The target is sialyltransferase PMO 188 from Vibrionaceae, possibly just one domain of it. Its site offers two strands that pair with a strand of the binder, and neighbouring helices that meet a binder loop and helix.

Target sequence: MGWGETKEYYAQQQVNVINNAINDTSPYYLGEDYDLFFKGHPAGGIINDIILGNFPDMINIPAKISFEVLMMTGMLPDTVAGIASSLYFTIPADKVNFIVFTSSDTITDREEALKSPSVQVMLMLGIVKEKDVLFWADLPDCSSGVCIDK

The starting minibinder, 76 residues long: SKKRIFLDVGDPNDLNMNSEELKAEIKKRKAELRDVKKNHPDNHLLKEFFRRRIKALKAWLILVEKEEREARRAAQ

Here is the predicted structure of the unmutated complex.
Amino acid sequence: MGWGETKEYYAQQQVNVINNAINDTSPYYLGEDYDLFFKGHPAGGIINDIILGNFPDMINIPAKISFEVLMMTGMLPDTVAGIASSLYFTIPADKVNFIVFTSSDTITDREEALKSPSVQVMLMLGIVKEKDVLFWADLPDCSSGVCIDK
Amino acid sequence: SKKRIFLDVGDPNDLNMNSEELKAEIKKRKAELRDVKKNHPDNHLLKEFFRRRIKALKAWLILVEKEEREARRAAQ
């Protein structure tokens, strides 16, 4: 599996995460009447391009701008959602809606995945509740335009 | 008024740090906090962001070190 194949797969999973946030057939739908901002990873490259190409109305925040700087300048979000990262350690818990942890396509043991130190720290700090821990392999598939449980 | 919703793309390796990588990250963030205290002493929100992150990283390191010790014992 080459690096390009991994990036395309990862980008497709990210597109699906965003679709769950904005499609009203998803249980993770964030509602109406919002401005949607995307902050891509600085090394994201083609991943960021694919995501932005799928969501032309999404407001792009240049990846080089520190999220901490955005927050302290009064650009505090009403909510944050997306793929799990160490950024969520900085964000007040009441601003976090849902976090999706990365997983292989073949994750077969949710209880073992929950034991990982990073998930456990987020649970201990109250950043996420166990019932709200999501893995991208378990997320509904929204690629058809309707979000369908896998 | 409209809600501001931030969607962020994570790095798949960001949450797979071992104990040595975590120690280095904590050191880096402590240095950044010292810099904030020196150069932006009145910015309490920024100091709070770094303190919160360092606290979380330290808690995470404890769990990773425990996991690493258990793995070494299992390999005996």

Every structure and outcome here is a computed prediction, untested by experiment. Each step makes its swaps in the incumbent, the best binder so far.

## Step 1: Arg4Pro

Would Arg4Pro outcompete the incumbent? Plausibly not; they are predicted to be evenly matched. Arg4, in the binder's strand, hydrogen-bonds to the target's Leu76, Asp78 and Thr79. Proline, which has no backbone NH, only grazes the site. The contacts do not explain why this costs so little, and arginine stays.

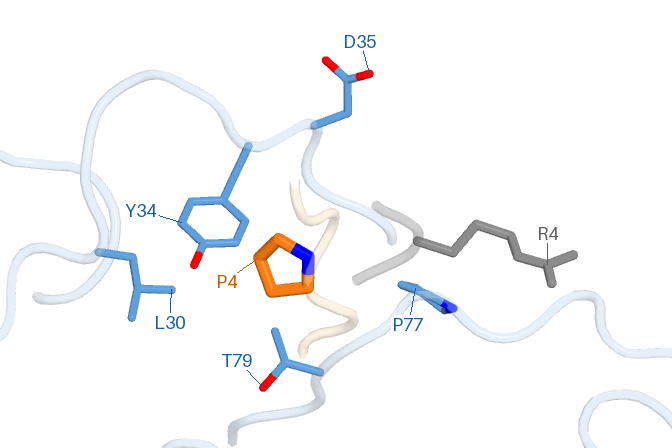
Arg4Pro near target Tyr34, Pro77 and Thr79, with the old binder overlaid on the new pose, the old side chain gray, the new orange and target residues blue. Throughout, dashed lines are the polar contacts of just the one model drawn; the text goes by what most predictions agree on, which may be fewer bonds.

## Step 2: Trp60Asn

Would Trp60Asn compromise the binder's hold? Yes, the predicted hold is far weaker. From the binder's second helix, Trp60 lies against target Phe89, Pro117, Ser118 and Val121. With asparagine, no reliable pose emerges. A small polar amide probably cannot cover this largely hydrophobic patch.

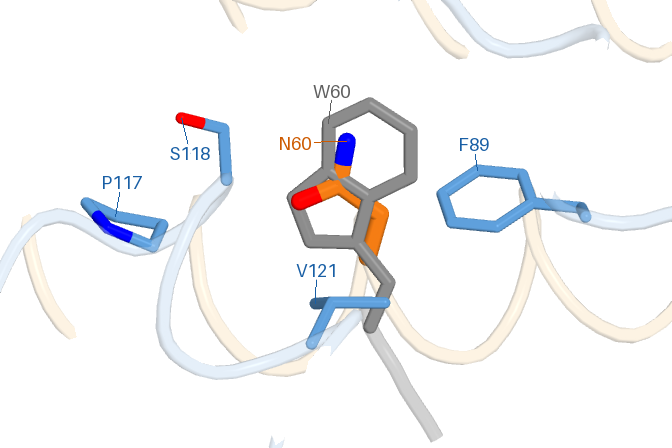
Trp60Asn with target Phe89, Pro117, Ser118 and Val121.

## Step 3: Leu15Phe

What consequence does Leu15Phe have? Predicted binding becomes weaker. Leu15 reaches from a binder loop to nestle among target Ala84, Ser85, Ser86, Phe101 and Ser118. Phenylalanine is hydrophobic too, but its placement is uncertain, perhaps because a broad, rigid ring fits this space poorly.

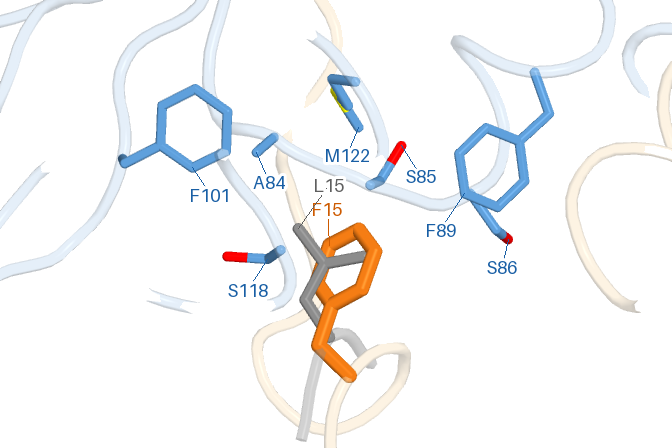
Leu15Phe with target Ala84, Ser86, Phe101 and Ser118.

## Step 4: Arg53Tyr

Would dropping Arg53Tyr mean missing a better binder? Yes; it is predicted to bind far better and becomes the incumbent. Arg53, in the second helix, makes a salt bridge to target Glu68 and a hydrogen bond to target Ser86. Tyrosine gives up both and rests against the target's Ser86, Phe89 and Thr90.

Binder Phe6, Leu46 and Phe49 also gain contact with target Met75, Glu68 and Phe67 respectively, while binder Leu63 leaves target Gln120 and Val121. The ring's packing and this resettling plausibly outweigh the lost polar bonds, for which water competes.

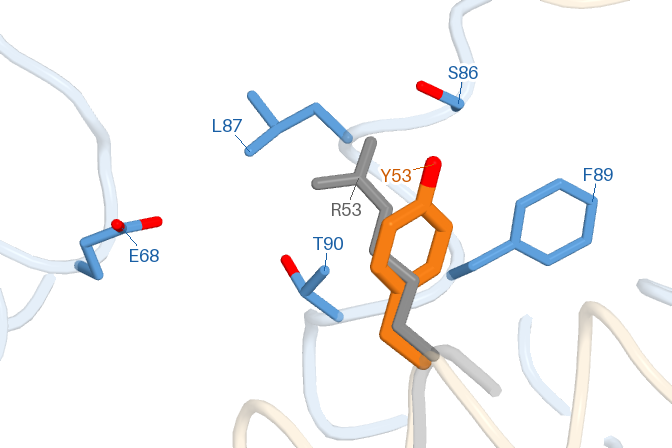
Arg53Tyr with target Glu68, Ser86, Phe89 and Thr90.

## Step 5: Phe49Leu and Trp60Asn

Is Phe49Leu with Trp60Asn enhancing, neutral or detrimental? Strongly detrimental to predicted affinity. In the second helix, Phe49 touches target Phe67, Glu68, Met71 and Thr90, while Trp60 covers the patch around target Phe89. Without these rings, the model finds no convincing placement. Trp60Asn was already very damaging alone, so we cannot tell what Phe49Leu contributes.

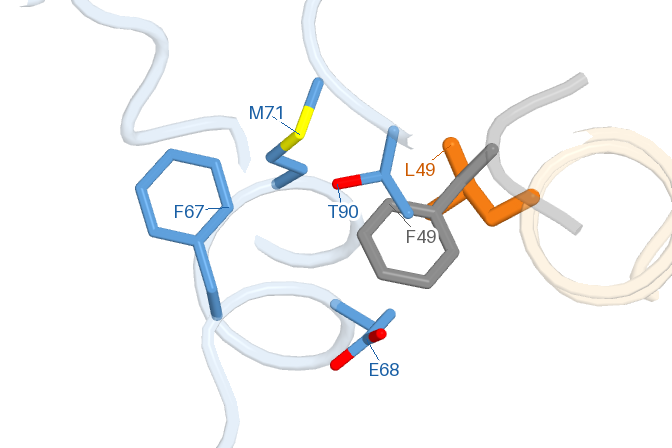
Phe49Leu with target Phe67, Glu68, Met71 and Thr90.

## Step 6: Phe49Tyr

What is the binding outcome of Phe49Tyr? A predicted improvement, carried forward alongside Tyr53. The ring still meets target Glu68 and Thr90, though Phe67 and Met71 drop from its contacts in this model, and it now hydrogen-bonds to Glu68. The added hydroxyl, a good partner for a carboxylate, is the likely source of the gain.

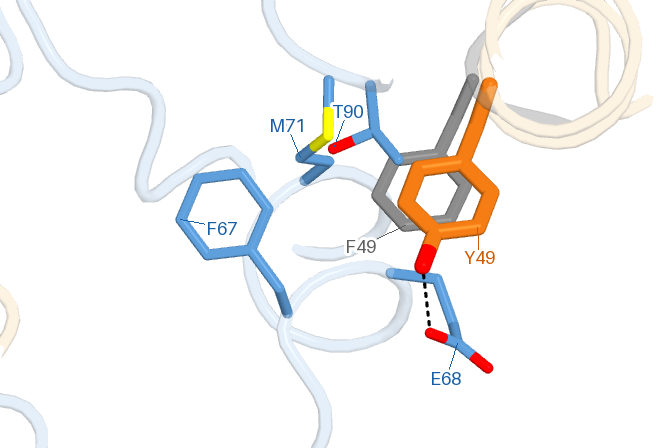
Phe49Tyr with target Phe67, Glu68, Met71 and Thr90.

## Step 7: Leu7Ile

Would Leu7Ile beat the incumbent to the target? Probably not; their predicted binding is about equal. Both isomers touch target Ile18, Leu36 and Ala81 and keep the strand's backbone bonds to target Phe37 and Lys39. Moving the branch seems to matter little here, and leucine stays.

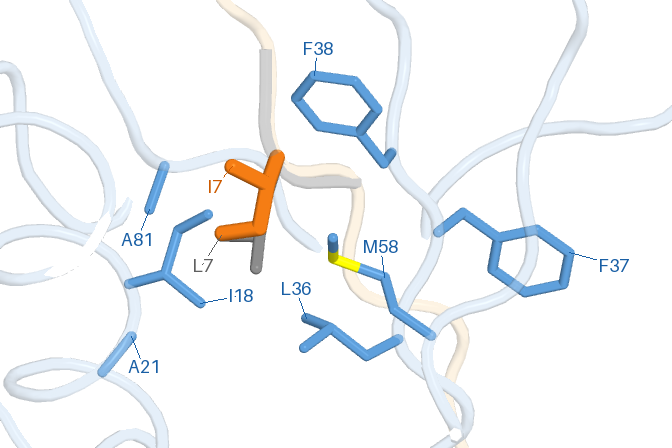
Leu7Ile with target Ile18, Leu36 and Ala81.

## Step 8: Glu67Trp

Would Glu67Trp loosen or tighten the hold? It is predicted to loosen it greatly. Glu67, far along the second helix, touches target Pro117, and tryptophan reaches Gln120 and Val121 as well. Other contacts appear too, but binder Trp60 loses target Pro117, binder Leu15 loses target Phe101, and binder Ala59 shifts from target Val121 to Leu125. The bulky ring may win its contacts by displacing more valuable ones.

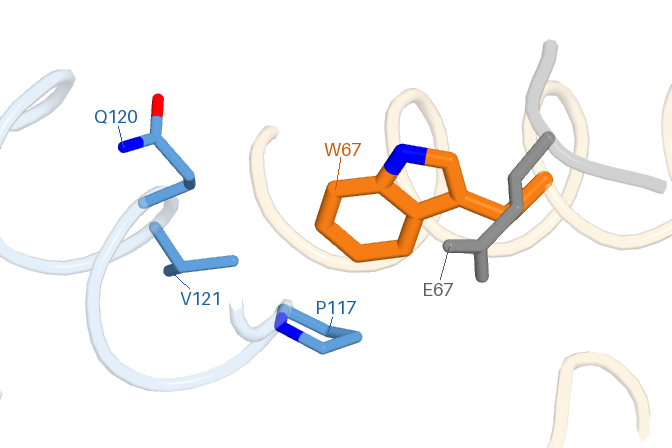
Glu67Trp with target Pro117, Gln120 and Val121.

## Step 9: Arg4Pro and Leu7Ile

What do Arg4Pro and Leu7Ile do together? Computed binding weakens. Proline retains a backbone bond to target Asp78 but loses the bonds to Leu76 and Thr79. Binder Ile7 no longer meets target Leu36, and binder Phe6 loses target Met75. Each swap looked harmless alone, so small disturbances may add up. Yet proline was tested on an earlier incumbent and could be responsible by itself.

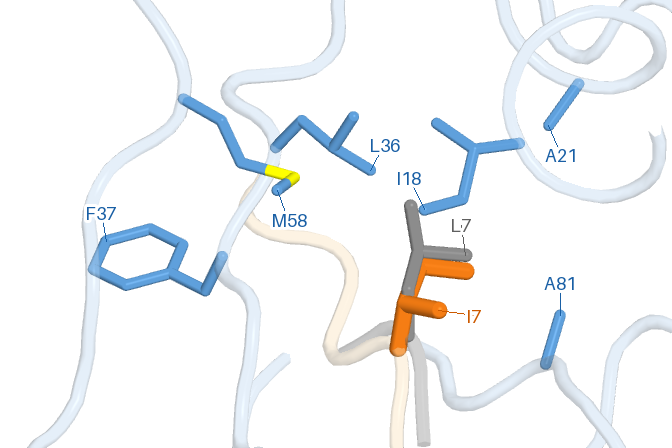
Leu7Ile, from the paired swaps, with target Ile18, Leu36 and Ala81.

## Step 10: Phe6Leu

If we set Phe6Leu aside, do we miss a better binder? No; predicted binding declines. From the strand, Phe6 sits in a hydrophobic cluster of target Phe37, Ile61, Phe67, Met75, Pro77 and Val80, with backbone bonds to Thr79 and Ala81. Leucine makes only glancing contacts and loses those bonds, suggesting that the ring both fills the pocket and seats the strand.

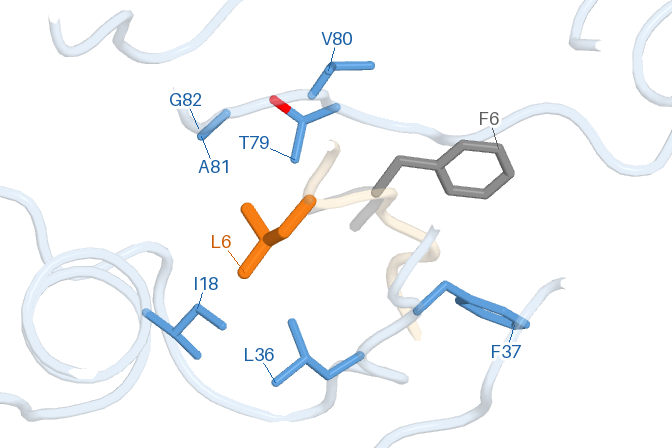
Phe6Leu with target Phe37, Thr79, Val80 and Ala81.

## Step 11: Asp8Tyr and Ala59Leu

How should we classify Asp8Tyr with Ala59Leu? As enhancing predicted affinity, so both join the incumbent. In the strand, Tyr8 keeps aspartate's backbone bonds to target Ala81 and Ile83 and its contact with Leu87, adding Lys39 and Ser85. In the second helix, alanine touches only target Val121, whereas leucine also reaches Leu125. Both plausibly bury more surface, but neither is tested alone, so the credit belongs to the pair.

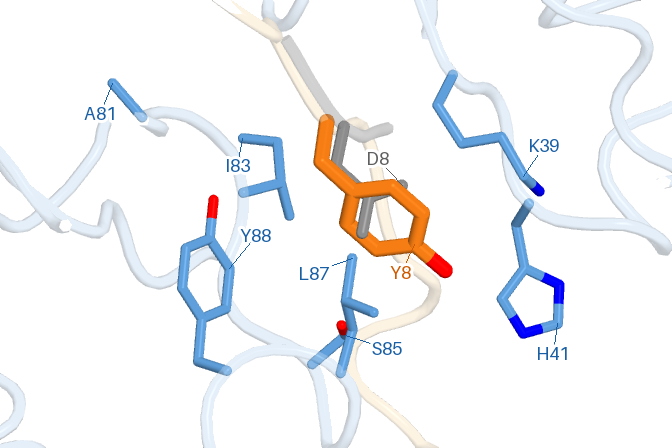
Asp8Tyr with target Lys39, Ser85 and Leu87.

## Step 12: Phe50Tyr

What comes of Phe50Tyr? No meaningful shift in predicted binding. Phe50, in the second helix, has no consistent contact with the target. Tyrosine touches target Glu68, but without the hydrogen bond that binder Tyr49 makes, which may be why it adds so little. The incumbent stands.

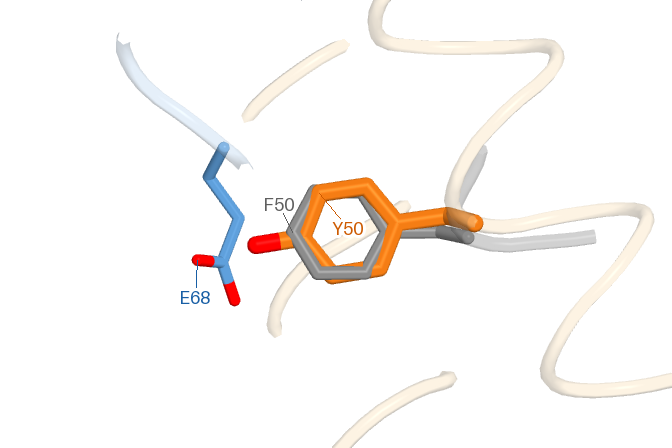
Phe50Tyr with target Glu68.

## Step 13: Ile5Asn

Would Ile5Asn outcompete the incumbent? Plausibly not; they are modelled as about level, and isoleucine stays. Ile5 lies against target Leu30, Tyr34, Leu36 and Thr79, pairing its backbone with Asp35 and Phe37. Asparagine instead touches target Phe37 and pairs with Asp78 and Thr79, much as binder Arg4 did, hinting that the strand slips along. New bonds, including a salt bridge from binder Lys3 to target Asp35, may offset the lost packing.

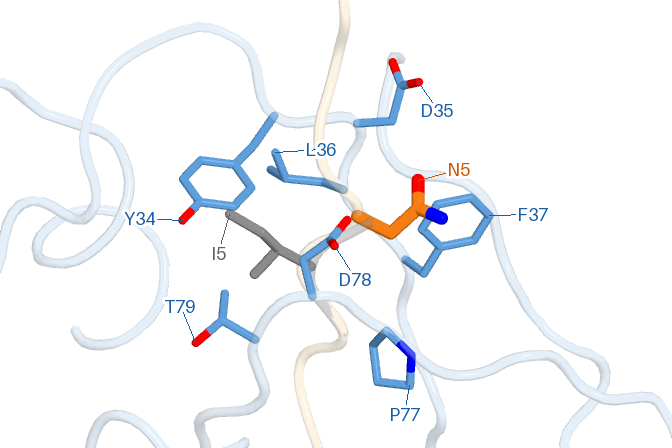
Ile5Asn with target Phe37, Asp78 and Thr79.

## Step 14: Arg4Pro

Would Arg4Pro compromise the present incumbent's hold? Yes, the expected hold is weaker. Proline touches target Phe37 and Asp78 but makes none of arginine's hydrogen bonds to Leu76, Asp78 and Thr79. New contacts from binder Tyr53 to target Ser86 and binder Leu59 to target Met124 apparently do not compensate. Why the starting design tolerates this swap remains unclear.

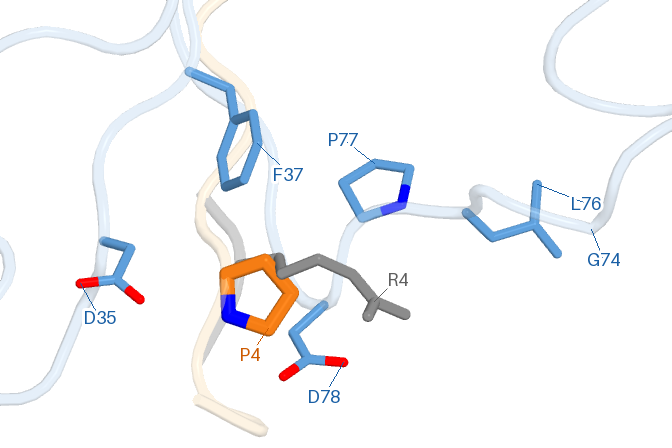
Arg4Pro with target Phe37, Leu76 and Asp78.

## Step 15: Val9Asp

What does Val9Asp do to binding? The prediction is essentially unchanged, so valine stays. At the strand's end, Val9 touches target Gln14 and Phe38 and pairs with Lys39 and His41. Aspartate keeps the target's Phe38 and Lys39, loses the other two and gains Gly40. This position may be exposed enough to accept a charge.

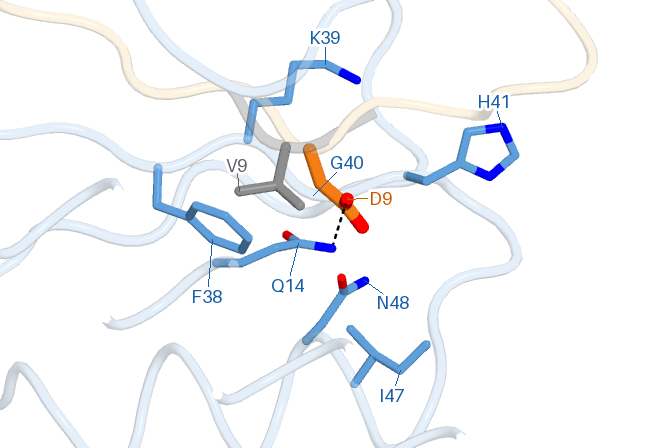
Val9Asp with target Gln14, Phe38, Lys39 and Gly40.

## Step 16: Lys2Arg

Would leaving out Lys2Arg cost us a better binder? No; it is predicted to bind about the same. Just before the strand, Lys2 rests on target Asp33, Tyr34 and Asp35. Arginine bonds to the backbone of Tyr34 and forms a salt bridge with Asp35, while binder Asp14 gains bonds to target Ser86. Competition from water may leave these bonds little net value.

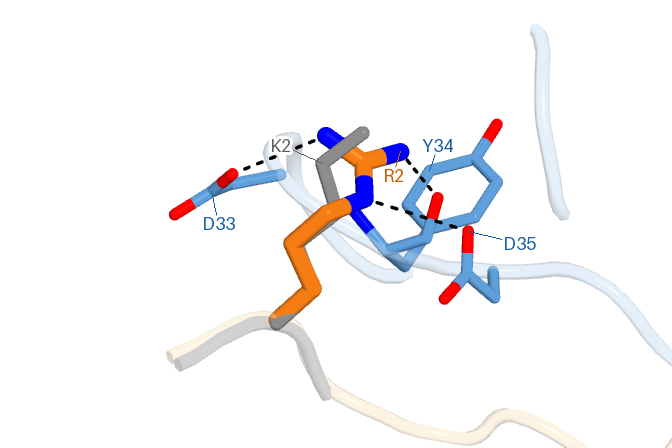
Lys2Arg with target Asp33, Tyr34 and Asp35.

## What does this target want?

The best design carries Arg53Tyr, Phe49Tyr, Asp8Tyr and Ala59Leu. It is predicted to bind far better than the start, with a confidently modelled interface.

Its sequence: SKKRIFLYVGDPNDLNMNSEELKAEIKKRKAELRDVKKNHPDNHLLKEYFRRYIKALKLWLILVEKEEREARRAAQ

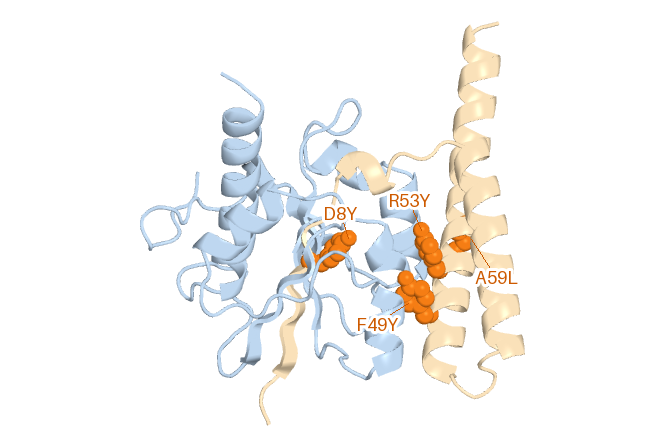
The final complex, with the target pale blue, the binder pale orange and the changed side chains as orange spheres.

The predictions favor a binder strand hydrogen-bonded along both edges, with Phe6 filling the hydrophobic cluster, followed by leucine at loop position 15. On the second helix they favor aromatics: Tyr49 bonded to target Glu68, Tyr53 against target Phe89 and Thr90, and Trp60 over target Phe89 and Pro117. Binder Tyr8 and Leu59 are favored as a pair, while positions 2, 5, 7, 9 and 50 tolerate the single swaps tried without gaining from them.

They disfavor trading the rings at binder positions 6 and 60 for the smaller residues tried, or placing bulky rings at 15 and 67. Proline at 4 is at best neutral, so the predictions favor keeping a residue there whose backbone can pair fully with the target.